Client: The target is a DUF6898 domain-containing protein from Devosia, with this sequence: MTSGEVLFEFVQLGQQMRVAAIHADTGTEVVVITPRSASRAQMQQLALAKLRMKLGDTPEPPKRLF

The starting design is an 80-residue minibinder: MSFKELERELFLLMLRMMSPELFEYWDRFYDEFLEEVRREAREAGKPLSEEEYDEIYDRVSRKYYKEWREKIEKFKKKLQ

In silico complex, binder last:
């Protein structure tokens, strides 16, 4: 089960970048602040890693009553 | 070493470790740091130029420099 897109938004904040990664299926959003000197690939890699951690911190699935 | 260099080092360390502990510290430090920057900017009582904002950013960053450096060194030891 791997369906779902991740969308990225990049906004320059002076000497930093605000990089948002949004998981389309759940609407989960994370933000990282990166140096402007980082490559776009590095920014996306870090934001995606943070998103996966937040998704992995989701509470356990409901247990079956039986 | 400048605060910008520390930020770059932290960013590269985050990419190498991708550790939940390091992400938590990074988020908390940035949230606290940026909130203090915004608070001081508001105390000016006027809209600030980009240069004036950067000056506040640099000044507040000096308060956090030692703590950030210590954290970076702690996490570097975990890579050993």
């Amino acid at each position: 089960m791997t369906s779902g897109e991740v969308l990225f938004e990049f906004v320059q904040l002076g000497q930093q970048m605000r990089v948002a990664a949004i998981h389309a299926d759940t609407g989960t959003e994370v933000v990282v602040i990166t140096p402007r000197s980082a490559s776009r690939a590095q920014m996306q890699q870090l934001a995606l890693a943070k998103l996966r951690m937040k998704l992995g911190d989701t509470p356990e699935p409901p247990k079956r009553l039986f | 070493m400048s605060f910008k260099e520390l930020e770059r080092e932290l960013f590269l360390l985050m990419l190498r470790m991708m550790s939940p502990e390091l992400f938590e510290y990074w988020d908390r430090f940035y949230d606290e740091f940026l909130e203090e920057v915004r608070r001081e900017a508001r105390e000016a009582g006027k809209p600030l130029s980009e240069e004036e904002y950067d000056e506040i950013y640099d000044r507040v960053s000096r308060k956090y420099y030692k703590e950030w450096r210590e954290k970076i060194e702690k996490f570097k030891k975990k890579l050993q």

What is the site like?

Consultant: It spans helical target residues, including Q42, Q45, L46, A49, K50 and M53, and strand residues such as L13, Q16, I33, T34 and P35. All structures and outcomes here are computed, so experiments might tell a different story.

Client: The starting design has no reliable placement, hence no trustworthy contacts. What comes of W26→V and D27→E in its second helix?

Consultant: Predicted affinity decreases, and the start remains the baseline, the design to beat. The candidate has no reliable placement either, so contacts cannot explain the difference.

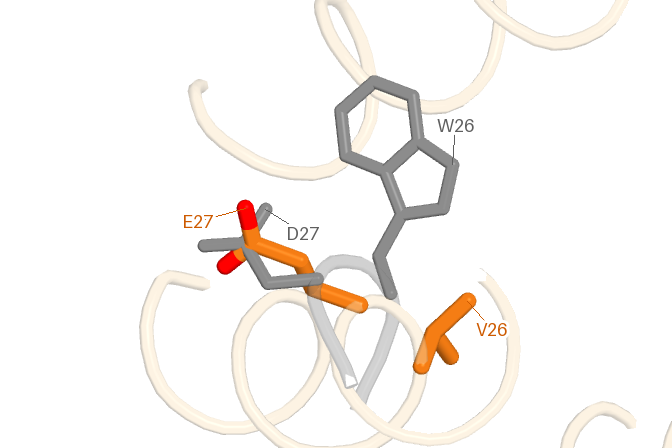
W26→V and D27→E, with old side chains gray and new ones orange; target residues, blue in other close-ups, are too distant to appear. Each close-up shows one of several predicted models, with close polar atoms joined by dashes; only those that persist from model to model count as bonds in the text.

Client: And M14→E in the first helix with Y30→L in the second, again without known contacts?

Consultant: The pair is predicted to be harmless but no help. How the binder sits remains uncertain, and neither edit is kept.

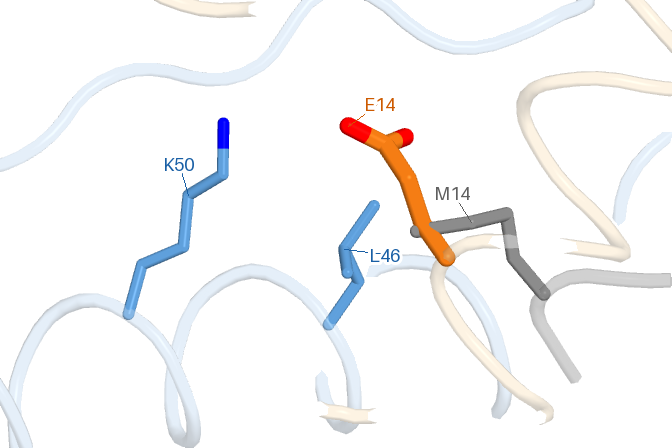
M14→E beside target L46 and K50.

Client: What about E7→F in the first helix and M18→P in the following loop, on that same unplaced design?

Consultant: This candidate outperforms the start in silico and becomes the baseline. It docks in a definite way, with binder F7 against target Q16, I33, T34 and P35, and binder P18 against target A49 and M53. The aromatic ring adds nonpolar surface and proline may stiffen the loop, but their contributions cannot be separated.

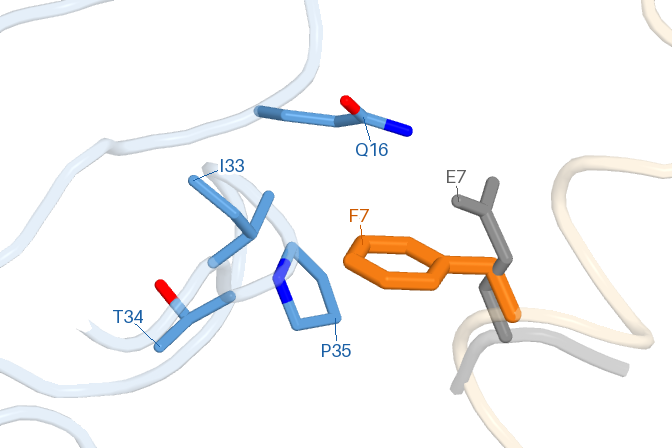
E7→F with target Q16, I33, T34 and P35.

Client: Binder F11, in the first helix, nestles among target T34, P35, A38, Q42 and L46. Binder S19, in the loop, grazes target M53, while F23, in the second helix, meets target L46, K50 and M53. How do F11→I, S19→M and F23→V fare?

Consultant: They are predicted to be very damaging, and the docking becomes uncertain. Two smaller, branched side chains probably cannot cover the surface the rings did.

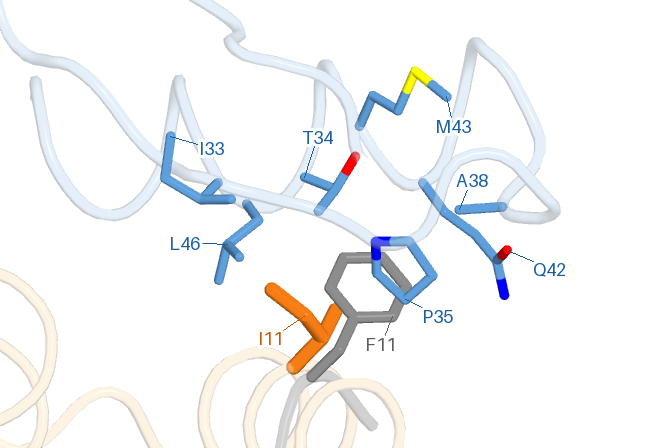
F11→I overlaid on the earlier pose, near target T34, P35, A38, Q42 and L46.

Client: Suppose S19→I and F23→V come with E50→K, at a third-helix position that skims target Q12, G14, Q15 and R36?

Consultant: That set is disfavored by the calculation, and no dependable arrangement emerges. Losing the binder's F23 ring is a plausible cause, though the other edits may contribute.

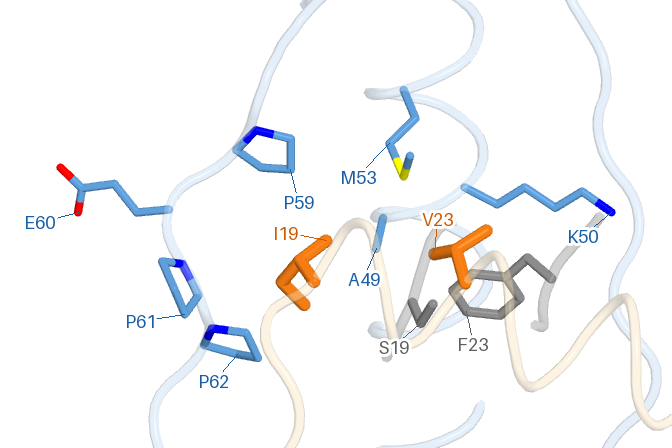
F23→V and S19→I with target residues including A49, K50 and M53.

Client: Binder F7 lies on the target's strands, M14 touches target L46, and Y30 contacts target I33 and hydrogen-bonds to Q16. Binder D58, in the third helix, has no lasting contact. What do F7→E, M14→L, Y30→G and D58→E do?

Consultant: Predicted affinity increases, and all four carry forward. The binder shifts: E7 only brushes target P35, L14 still meets target L46, and G30 and E58 have no steady partner. Binder W26 now reaches target P35 and hydrogen-bonds to the I33 backbone, while the backbone of binder L15 bonds to target Q45. Binder Y57 leaves target Q16. Removing the bulky tyrosine at 30 may let W26 settle against the strand, though no edit is isolated.

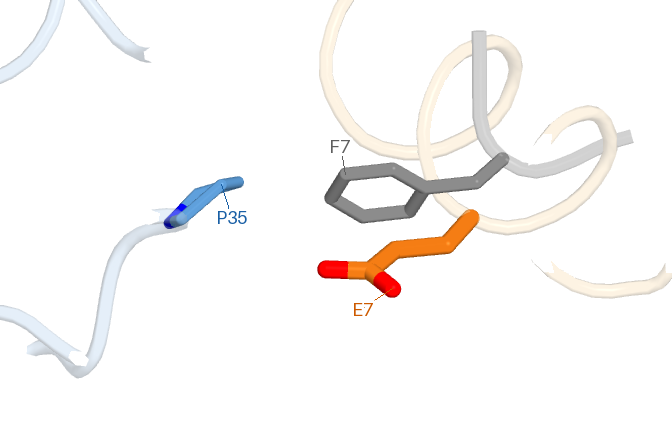
F7→E near target P35, with the old binder overlaid on the new pose.

Client: Binder L15 rests against target Q42, Q45 and L46, and binder P18 against target A49 and M53. What happens with L15→A and P18→V?

Consultant: The candidate underperforms badly in silico and loses its clear placement. Alanine probably leaves a gap against the target helix, and valine lacks proline's restraint on the loop.

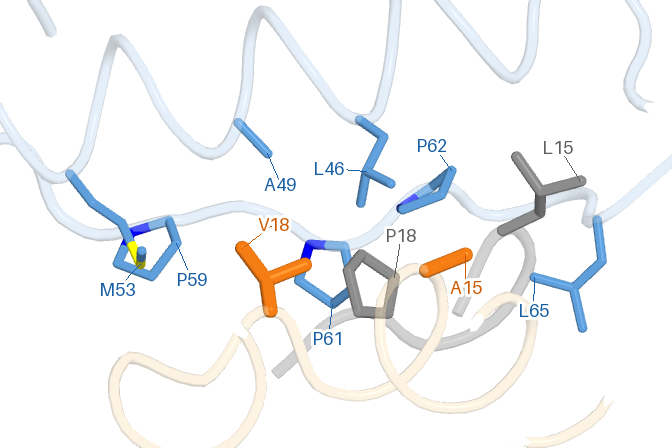
L15→A and P18→V with target residues including L46, A49 and M53.

Client: How about E7→V, at the light contact with target P35, plus F11→Y, at the ring between target P35 and L46?

Consultant: Together they are predicted to be harmful. Binder V7 has no stable contact. Binder Y11 hydrogen-bonds to the target's Q42 backbone and retains Q42 and L46, but loses T34, P35 and A38. Binder L15 also loses target Q42, L46 and its bond to Q45. Accommodating the hydroxyl may cost more packing than one hydrogen bond repays.

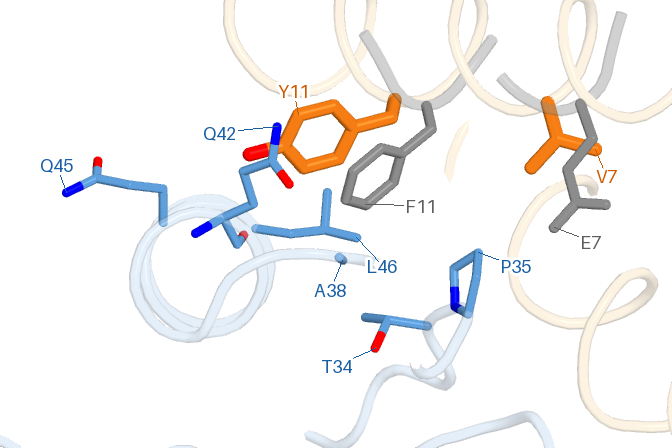
F11→Y and E7→V with target T34, P35, A38, Q42, Q45 and L46.

Client: In the binder's second helix, P20 leans on target M53 and A44 has no regular partner. What of P20→K and A44→L?

Consultant: The calculation favors this candidate, making it the baseline. Binder K20 just grazes target M53 and L44 makes no steady contact, so the interface offers no explanation.

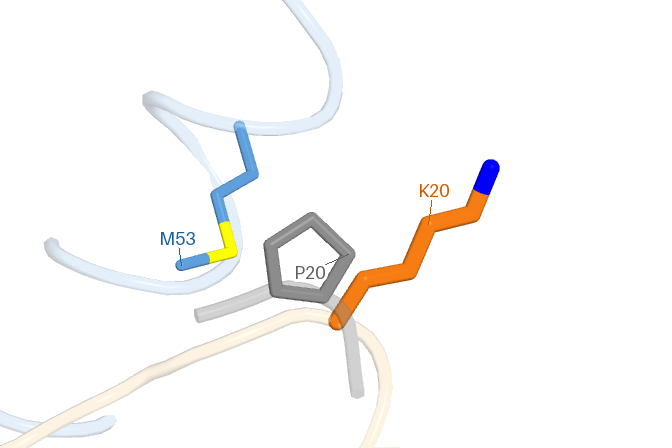
P20→K beside target M53.

Client: Binder F11 and L15 both touch target Q42 and L46. What follows from F11→M and L15→R?

Consultant: Predicted affinity decreases sharply, and the binder's position becomes unclear. A flexible chain replacing a ring, and a charge replacing leucine, probably suit the nonpolar surface around target L46 poorly.

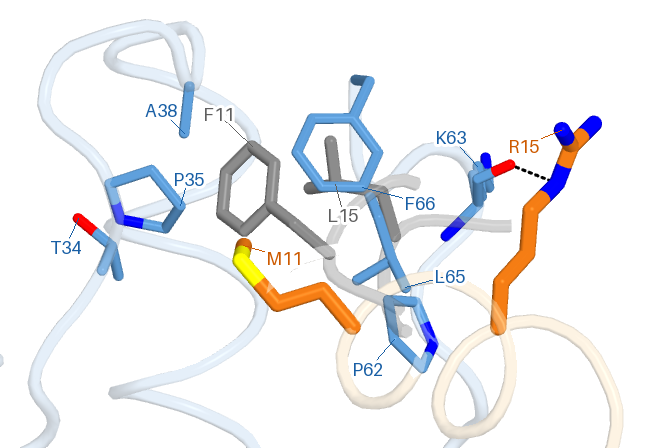
F11→M and L15→R with target residues including T34, P35 and A38.

Client: And F11→L with W26→Y? Binder F11 spans target P35 to L46, while W26, in the second helix, covers target I33 and P35.

Consultant: These are strongly disfavored by the calculation. Binder L11 retains only target L46. Binder Y26 keeps target I33 and the backbone hydrogen bond but loses P35, and binder L15 loses its bond to target Q45. New contacts from binder E7, K20 and L34 apparently cannot make up for the smaller side chains.

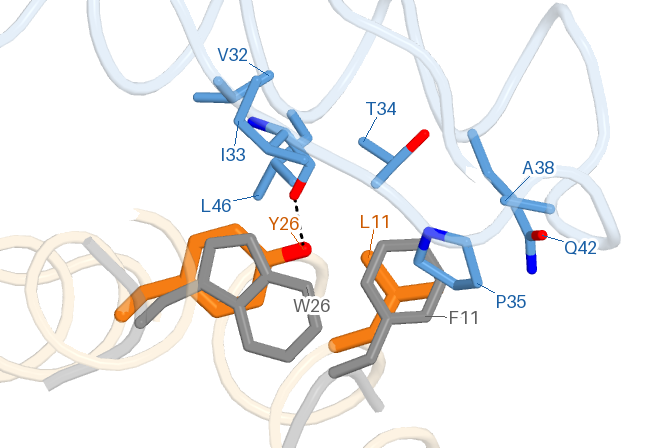
F11→L and W26→Y with target residues including I33, P35 and L46.

Client: Binder F23 now touches target V32, L46, A49, K50 and M53, whereas R69, in the third helix, has no lasting contact. What about F23→M and R69→M?

Consultant: The pair is predicted to be very harmful. The binder shifts, its M23 misses target V32 and A49, and M69 stays unengaged. Binder R38 and Y53 lose hydrogen bonds to target Q16, and R38 also leaves target L13. The slimmer side chain at 23 may contribute, but so may R69→M.

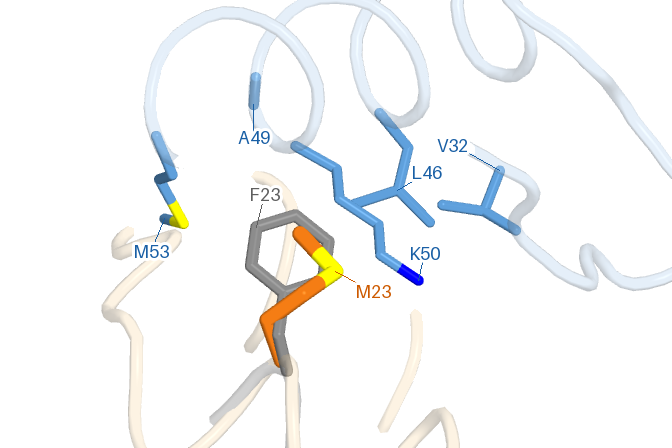
F23→M among target V32, L46, A49, K50 and M53.

Client: Consider F11→W, L14→I, K20→F and R38→L. The first two old residues share target L46, the lysine skims target M53, and the arginine meets target L13 and Q16.

Consultant: Predicted affinity falls steeply, with no trustworthy docking. Tryptophan may be too large for the phenylalanine's niche, but four simultaneous edits leave the cause open.

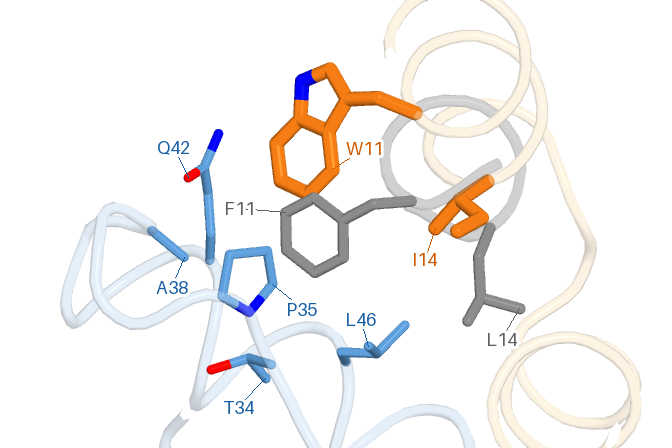
F11→W and L14→I overlaid on the earlier pose, with target T34, P35, A38, Q42 and L46.

Client: What if K20→E, beside target M53, accompanies L34→M, at a second-helix position touching target Q16?

Consultant: That candidate greatly underperforms the baseline in silico. It sits differently, with binder E20 lacking a steady partner and M34 against target F66. The charge reversal might disturb the original fit, but the contacts don't establish why it moves.

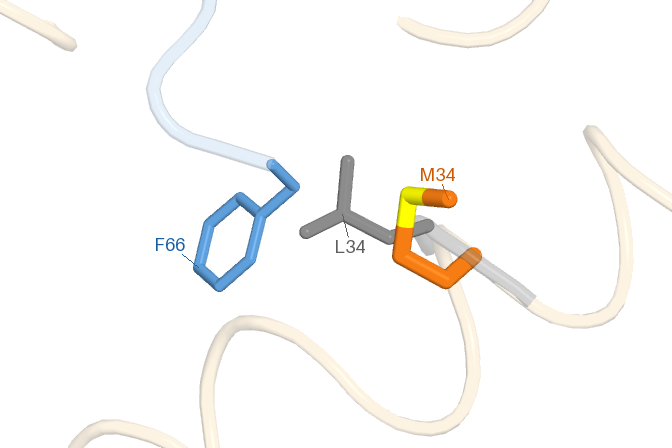
L34→M near target F66, with the old binder overlaid on the new pose.

Client: Binder E7 brushes target P35, F23 lies along the target helix, and V60, in the third helix, has no stable contact. How do E7→F, F23→M and V60→L do?

Consultant: They are predicted to be advantageous and enter the baseline. Binder F7 meets target Q16 and P35, M23 meets target L46, A49, K50 and M53, and L60 stays unengaged. Binder W26, D27 and F33 gain target L46, K50 and L13 respectively, while binder P18, L34 and R38 lose target A49, Q16 and L13. Methionine at 23 thus seems acceptable in this company, without necessarily causing the gain.

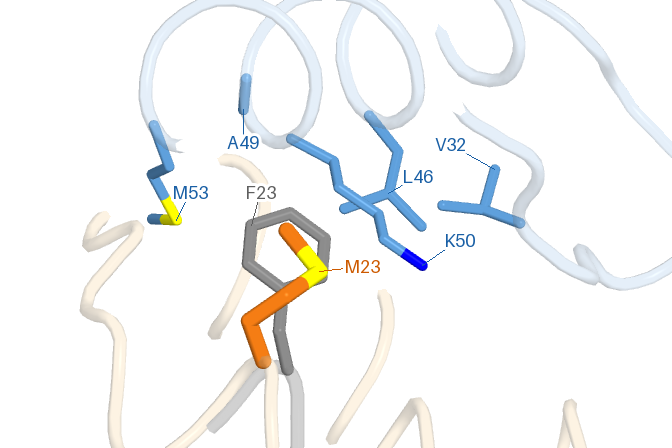
F23→M with target V32, L46, A49, K50 and M53.

Client: In the binder's third helix, E50 now hydrogen-bonds to target Q12 and Y57 touches target Q16. What about E50→D and Y57→F?

Consultant: The calculation disfavors them. Binder D50 touches target G14 instead, perhaps being too short for the old bond, while F57 keeps target Q16. Binder D54 gains a hydrogen bond to the target's Q15 backbone, but binder W26 loses target P35, which may matter more.

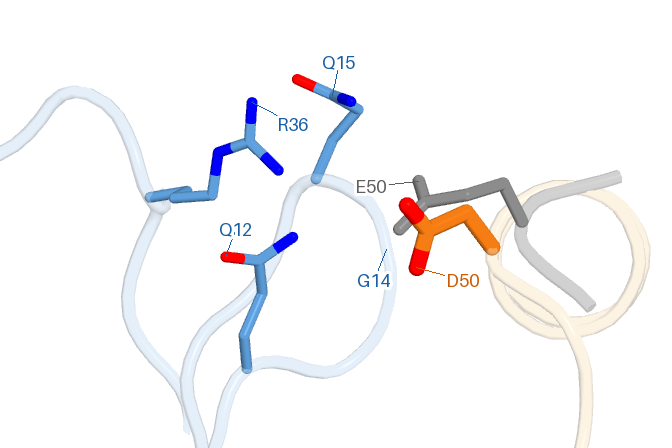
E50→D with target Q12, G14, Q15 and R36.

Client: And the reversals F7→E and M23→F? Binder F7 currently touches target Q16 and P35, and M23 the target helix.

Consultant: They are predicted to be helpful, and both are kept. Binder E7 rests on target P35, F23 has the same partners as methionine did, and P18 regains target A49, although binder F33 loses target I33. The rigid ring at 23 may fit more snugly, but the two edits act together here.

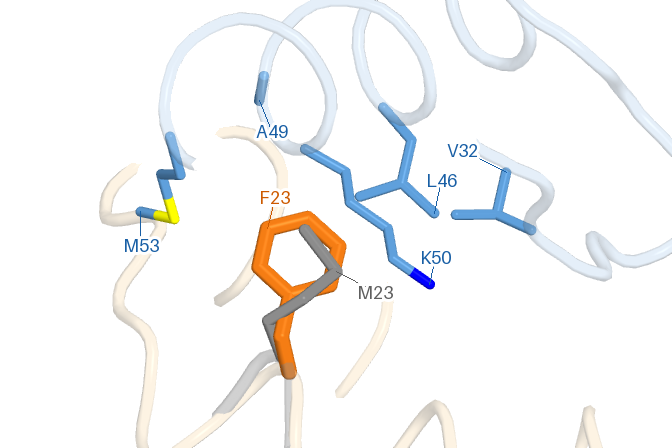
M23→F against target V32, L46, A49, K50 and M53.

Client: Binder R8, in the first helix, has no steady partner, and Y57 touches target Q16. What comes of R8→F with Y57→F?

Consultant: Predicted affinity decreases greatly. Binder F8 gains target P35, F57 retains target Q16, and binder E7 hydrogen-bonds to that same glutamine, so the contacts don't account for the loss.

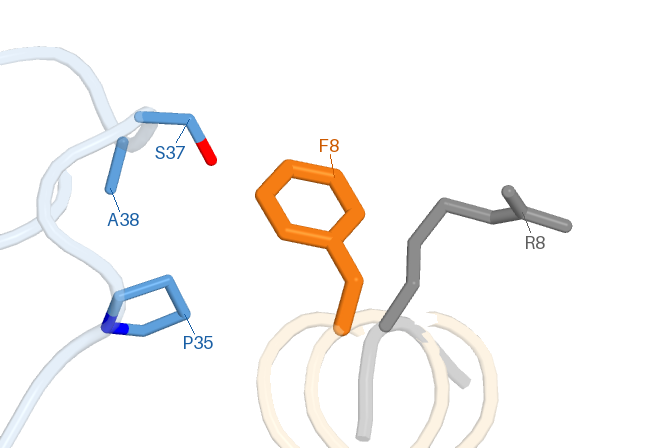
R8→F near target P35, S37 and A38.

Client: How about L15→I and F33→L? Binder L15 meets target Q42, Q45 and L46, and F33, in the second helix, meets target L13 and Q16.

Consultant: The combination is predicted to be highly damaging. Binder I15 keeps those neighbors but loses its backbone bond to target Q45, and binder L33 only skims target Q16 and I33. Branching nearer the backbone and a missing ring could each loosen the fit.

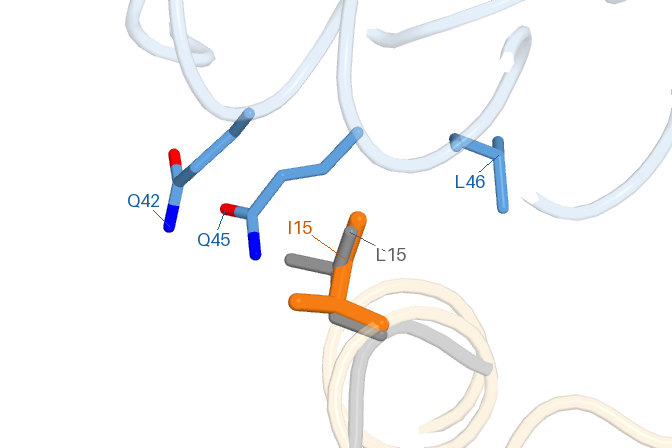
L15→I with target Q42, Q45 and L46.

Client: Which design comes out best overall?

Consultant: The candidate that restores E7 and F23 together, which far outperforms the start in silico: MSFKELERELFLLLLRMPSKELFEYWDRFGDEFLEEVRREARELGKPLSEEEYDEIYERLSRKYYKEWREKIEKFKKKLQ

It carries M14→L, M18→P, P20→K, Y30→G, A44→L, D58→E and V60→L, and its interface is confidently modelled. Only V60→L separates it from the baseline that introduced K20 and L44, so that edit is predicted to be helpful without any steady target contact, perhaps through the binder's own packing.

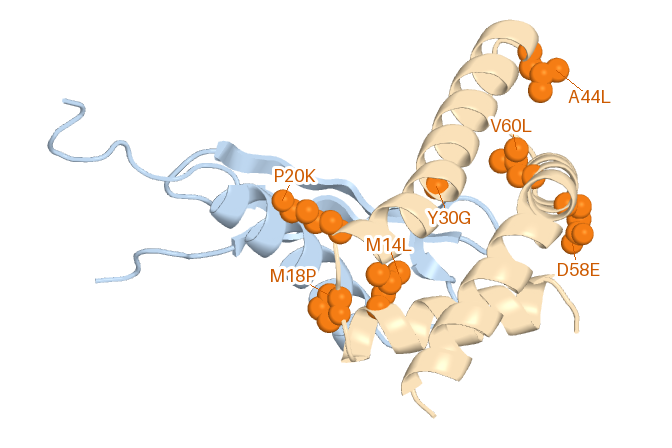
The final complex, with the target pale blue, the binder pale orange and side chains that differ from the start as orange spheres.

Client: So what does this target want from a binder?

Consultant: The predictions favor nonpolar side chains gathered around target L46: binder F11, L14, L15, F23 and W26. Phenylalanine at 11 also reaches target P35 and A38, leucine at 15 permits a backbone bond to target Q45, and tryptophan at 26 combines broad coverage with a bond to the target's I33 backbone.

Around that core, the favored design puts binder P18 on target A49, and F33, L34, Y53 and Y57 on the target's strands. Binder K20 and D27 form modelled salt bridges with target D57 and K50 respectively.

The predictions argue against replacing binder F11 or L15, even conservatively, shrinking W26, or putting valine at 23, where methionine gives mixed results. Those edits always come with others, so this advice rests on recurring patterns rather than isolated tests.